The target is a diguanylate cyclase from Gammaproteobacteria.

Target sequence: MPFYFRKECPLNSGYLILVQSGSSVMFIAIDMDKLKQINDTLGHQEGDLAITLLAQAIKQSIRKSDYAIRLGGDEFCIILVDSTPQIAAQLPERIEKRLQHIAPQKEIGFSSGIYAMKENDTLHDAYKASDERLYVNKQNKNSRS

Starting minibinder: MLIEIKLSRAYDLFLIFLFLKLAGADGARIAAAYEYVMRNVPSTPEERREMRRVYREFSREHYPELYREVFQ

All structures and effects on binding described here are computational predictions, and none has been measured.

The L22→Y mutant is predicted to bind the target less avidly than the parent sequence, here the starting design. Binder L22, in helix 1, rests against target L18 and V81, whereas the tyrosine version has no reliable bound pose. The ring may be too bulky for this hydrophobic patch, and L22 stays.

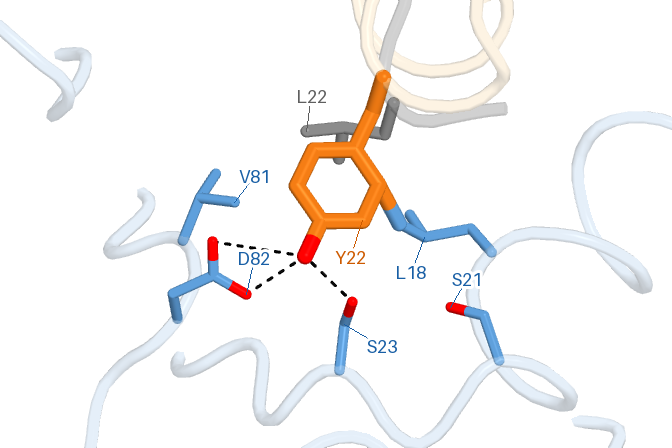
L22→Y with target L18, S21, S23, V81 and D82, showing the old side chain in gray, the new one in orange and target residues in blue. Dashes in these pictures mark polar contacts in a single prediction; the discussion ignores those that don't recur across predictions.

Predicted annotation for D12→I: affinity-reducing. Binder D12, in helix 1, only grazes target P2 and Y4, yet the mutant cannot be placed with confidence. Such light contacts do not explain the loss, though a β-branched residue may sit poorly in the helix. The swap is dropped.

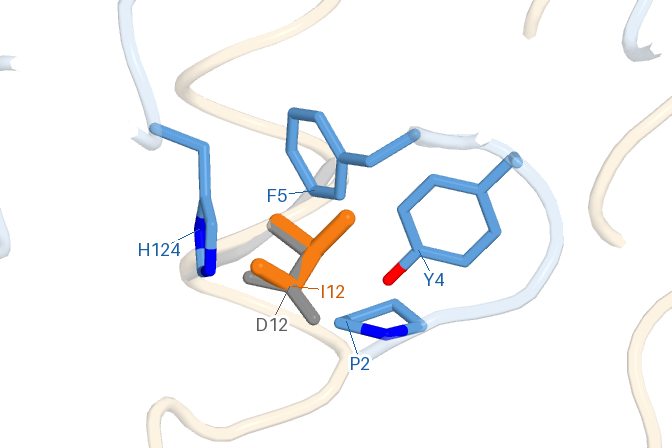
D12→I laid onto the parent's pose, with target P2, Y4, F5 and H124.

In the prediction, K21→R seems not to matter for binding. The helix 1 lysine just brushes target Y67, while arginine keeps the positive charge and hydrogen-bonds to that tyrosine. Binder F19 meanwhile loses contact with target L18, which may offset any gain. The parent keeps K21.

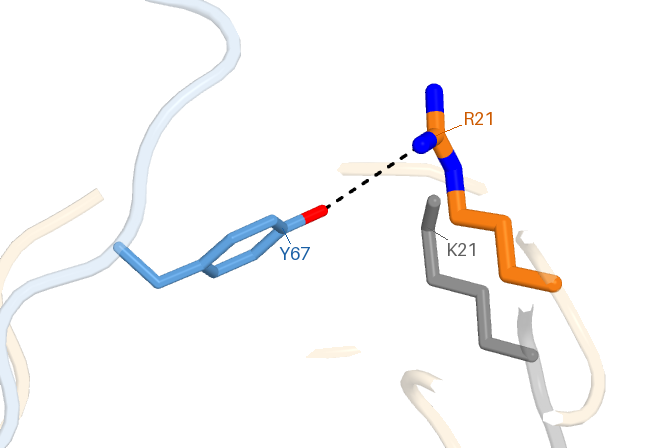
K21→R beside target Y67.

For V41→I, the predicted call is about no change in binding. Neither side chain makes a lasting contact with the target from this binder loop, so the extra carbon presumably has nothing to act on. V41 is retained.

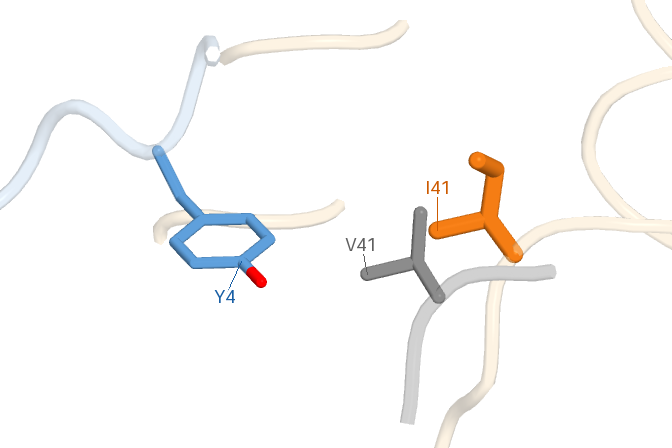
V41→I with target Y4.

The L2→Y mutant is predicted to bind far more avidly than the parent sequence. Leucine, in binder strand 1, lies against target K59 and A68, and tyrosine extends this to target A55 and R70. Its broad ring plausibly covers the small alanines and the aliphatic stems of the basic residues more fully. Elsewhere, binder L18 gains target L123, while binder I16 loses target F5 and binder F19 loses target L18. This mutant becomes the parent sequence.

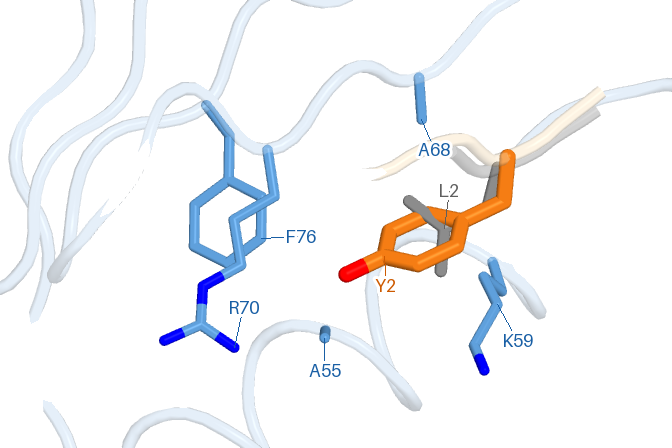
L2→Y with target A55, K59, A68, R70 and F76.

Computed annotation for I3→E: strongly affinity-reducing. Binder I3, in strand 1, forms backbone hydrogen bonds with target A68 and R70 and sets its side chain against target I69. Glutamate yields no dependable complex, probably because burying a charge against that isoleucine is costly enough to upset the strand pairing. I3 stays.

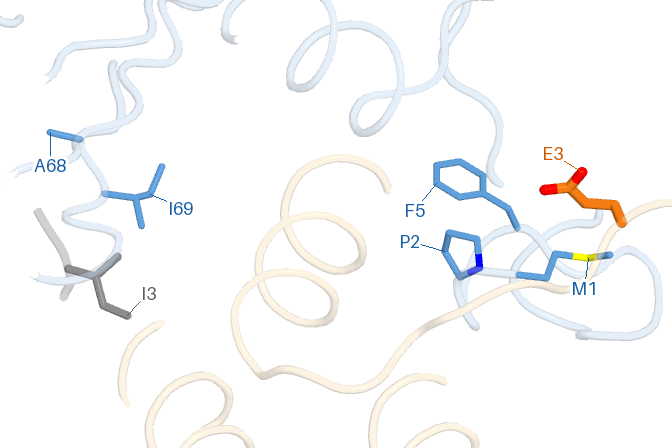
I3→E laid onto the parent's pose, with target M1, P2, F5, A68 and I69.

As modelled, F14→T seems to hurt binding badly. From helix 1, binder F14 covers Y67 and I69 on the target strand. With threonine, the binder's placement becomes uncertain. A short, polar side chain is unlikely to replace the ring's hydrophobic coverage, and the parent keeps F14.

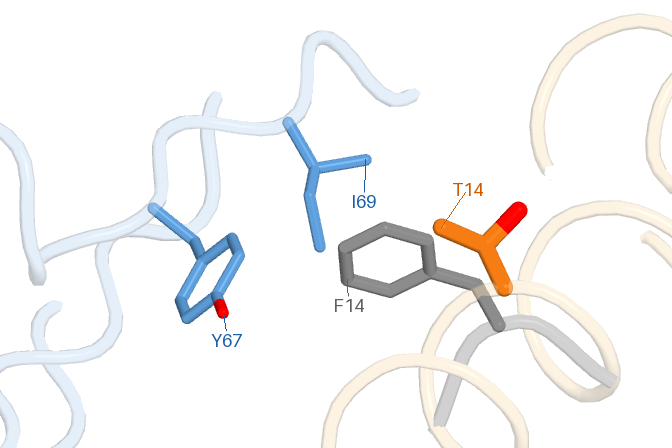
F14→T with target Y67 and I69.

For A33→Q, the predicted call is a large drop in binding. Binder A33, in helix 2, touches target L11, and no convincing pose emerges once it is glutamine. The fit here may leave room for little more than a methyl group. The swap is not carried forward.

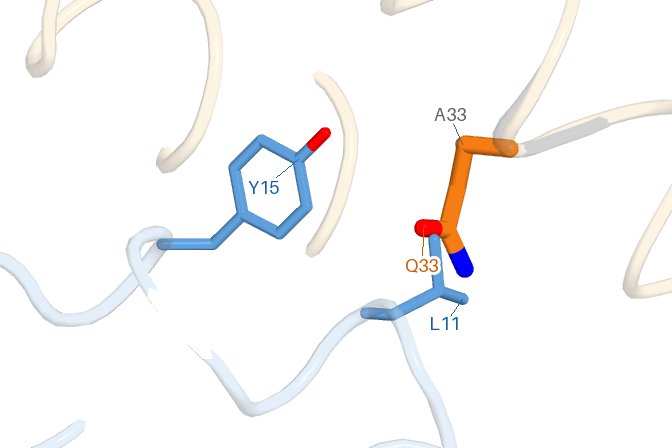
A33→Q laid onto the parent's pose, with target L11 and Y15.

The L18→V mutant is expected to bind more avidly than the parent sequence. Binder L18, in helix 1, contacts target Y67, I79 and L123, of which valine keeps only Y67. However, binder F19 now reaches target L18 and M117, and binder A23 meets target I17, although binder H62 loses its hydrogen bond to target Y67. The smaller side chain may let neighbouring parts of the helix settle more closely. V18 joins Y2 in the parent sequence.

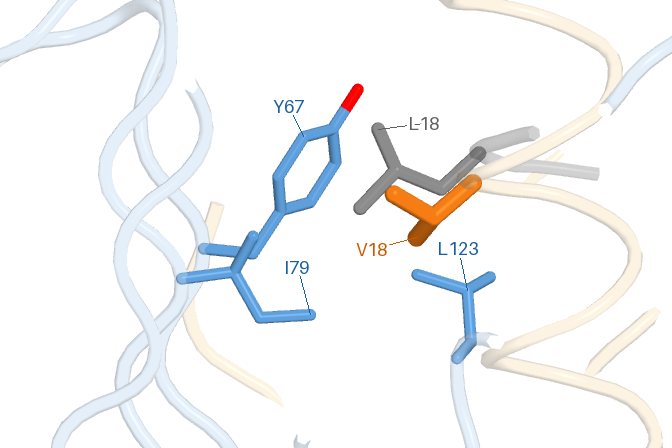
L18→V with target Y67, I79 and L123.

Predicted annotation for E4→W: affinity-reducing. Binder E4, in strand 1, lies along target R70 and forms a salt bridge with it. Tryptophan still touches the arginine and adds a hydrogen bond to the backbone of target G72, but this apparently does not make up for the lost charge pair. E4 is retained.

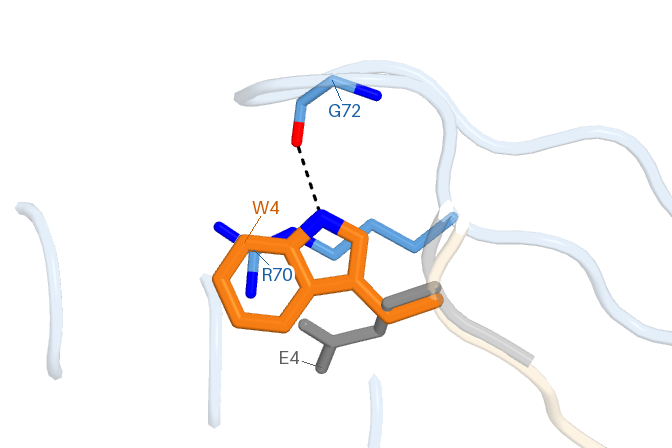
E4→W with target R70 and G72.

In the prediction, the reversion Y2→L seems to hurt binding greatly. Leucine keeps the strand 1 contacts with target A55, K59 and A68 but no longer reaches target R70, and binder A23 parts from target I17. This again suggests that a ring fills the site better than a branched aliphatic chain. Y2 stays.

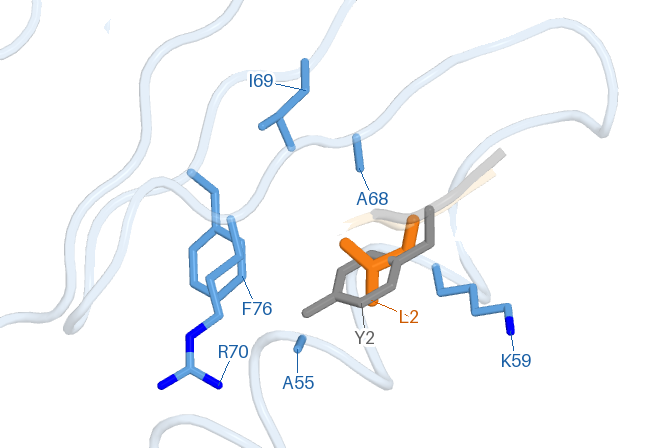
Y2→L with target A55, K59, A68, I69, R70 and F76.

For D12→V, the predicted call is much weaker binding. In the current parent, binder D12 rests on target P2, while the mutant has no trustworthy pose. Valine, like isoleucine before it, puts a β-branched hydrophobic group into helix 1 in place of a charge. Either feature could be responsible, and the contacts do not settle which. The parent keeps D12.

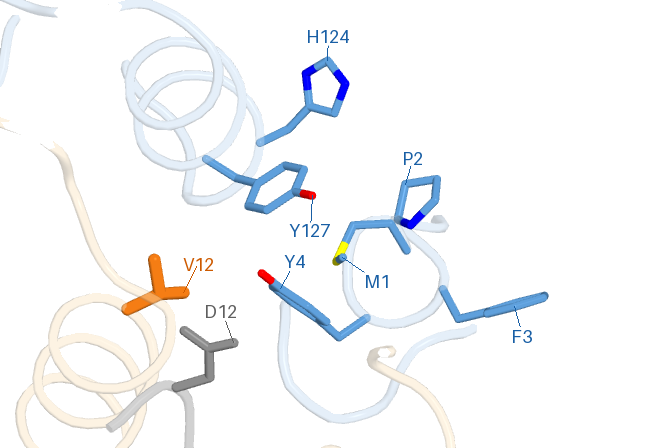
D12→V with target M1, P2, F3, Y4, H124 and Y127.

The I3→V mutant is predicted to bind less avidly than the parent sequence. Valine preserves the strand 1 backbone bonds to target A68 and R70 and still touches target I69. Further off, binder F19 loses target L18 and binder A23 loses target I17. Together with the glutamate result, this suggests that the position needs enough hydrophobic bulk to seat the binder. The swap is dropped.

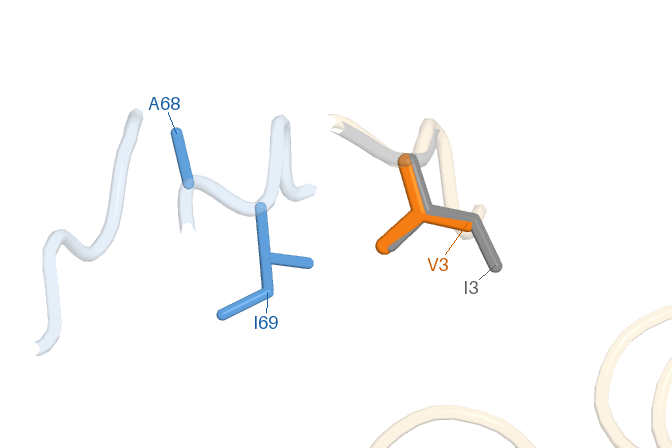
I3→V with target A68 and I69.

Computed annotation for L22→E: affinity-reducing. At this helix 1 position, glutamate keeps the contact with target V81 and hydrogen-bonds to target Y67, but gives up target L18. Binder K21 also gains a hydrogen bond to target Y67, while binder M1 stops packing against it. With both tyrosine and glutamate faring worse, the patch appears to prefer a medium-sized nonpolar side chain, even over new hydrogen bonds. L22 stays.

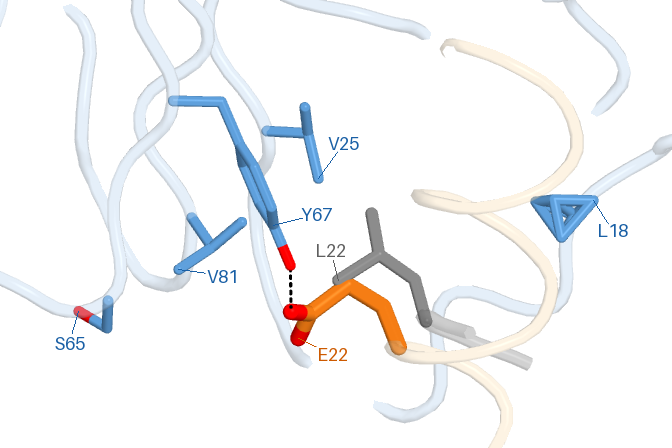
L22→E with target L18, V25, S65, Y67 and V81.

As modelled, Y11→F seems to help binding. Binder Y11, in helix 1, sits among target I69, L71 and Y127. Phenylalanine keeps these contacts and adds target C77, and binder H62 regains its hydrogen bond to target Y67. Removing the hydroxyl probably lets the ring fit this largely nonpolar pocket without burying a polar group. F11 is carried into the parent sequence.

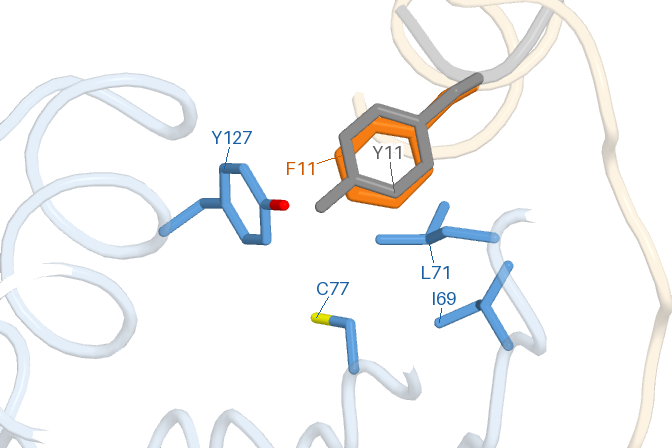
Y11→F with target I69, L71, C77 and Y127.

For Y2→F, the predicted call is that binding stays about the same. Phenylalanine in strand 1 still covers target A55, K59 and A68, and trades target R70 for target F76. Given how leucine fares here, the ring seems to matter much more than the hydroxyl. The parent keeps Y2.

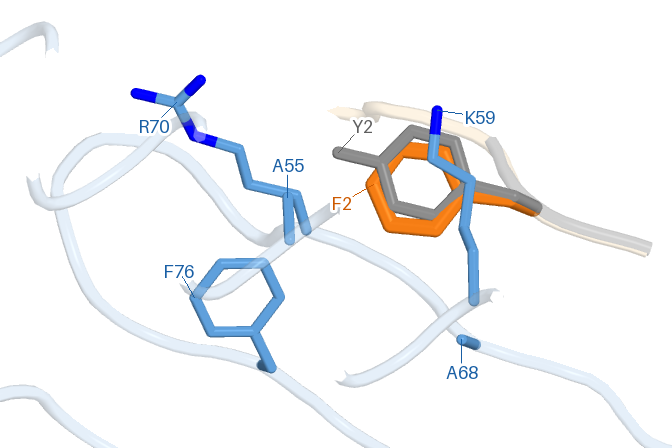
Y2→F with target A55, K59, A68, R70 and F76.

The best design overall is L2→Y/Y11→F/L18→V. It is predicted to bind far better than the starting minibinder, and its interface is modelled with confidence.

Final sequence: MYIEIKLSRAFDLFLIFVFLKLAGADGARIAAAYEYVMRNVPSTPEERREMRRVYREFSREHYPELYREVFQ

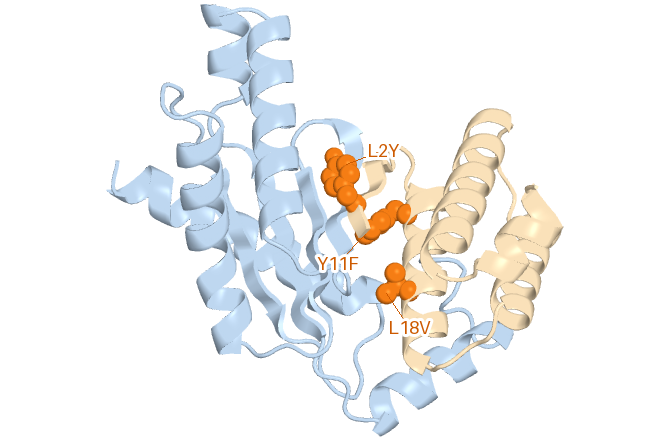
The final complex, with the target in pale blue, the binder in pale orange and the L2→Y/Y11→F/L18→V side chains as orange spheres.

Against this target, the predictions favor a binder strand whose residues 1, 3 and 5 pair through the backbone with target D66, A68 and R70. On that strand they prefer tyrosine or phenylalanine at position 2, isoleucine at 3 against target I69, and glutamate at 4 opposite target R70.

Binder helix 1 supplies much of the hydrophobic contact. The favored residues are phenylalanine at 11 and 14 around target I69, a compact valine at 18, and leucine at 22 against target L18 and V81. Binder F19, though never varied, lies across target Y15, L18, F27, M117 and L123.

The predictions argue against leucine at binder position 2, a charged or smaller residue at 3, tryptophan in place of the salt bridge at 4, and β-branched hydrophobic replacements for D12. They also disfavor a small polar residue at 14, a bulky or charged one at 22, and a long polar one in place of A33.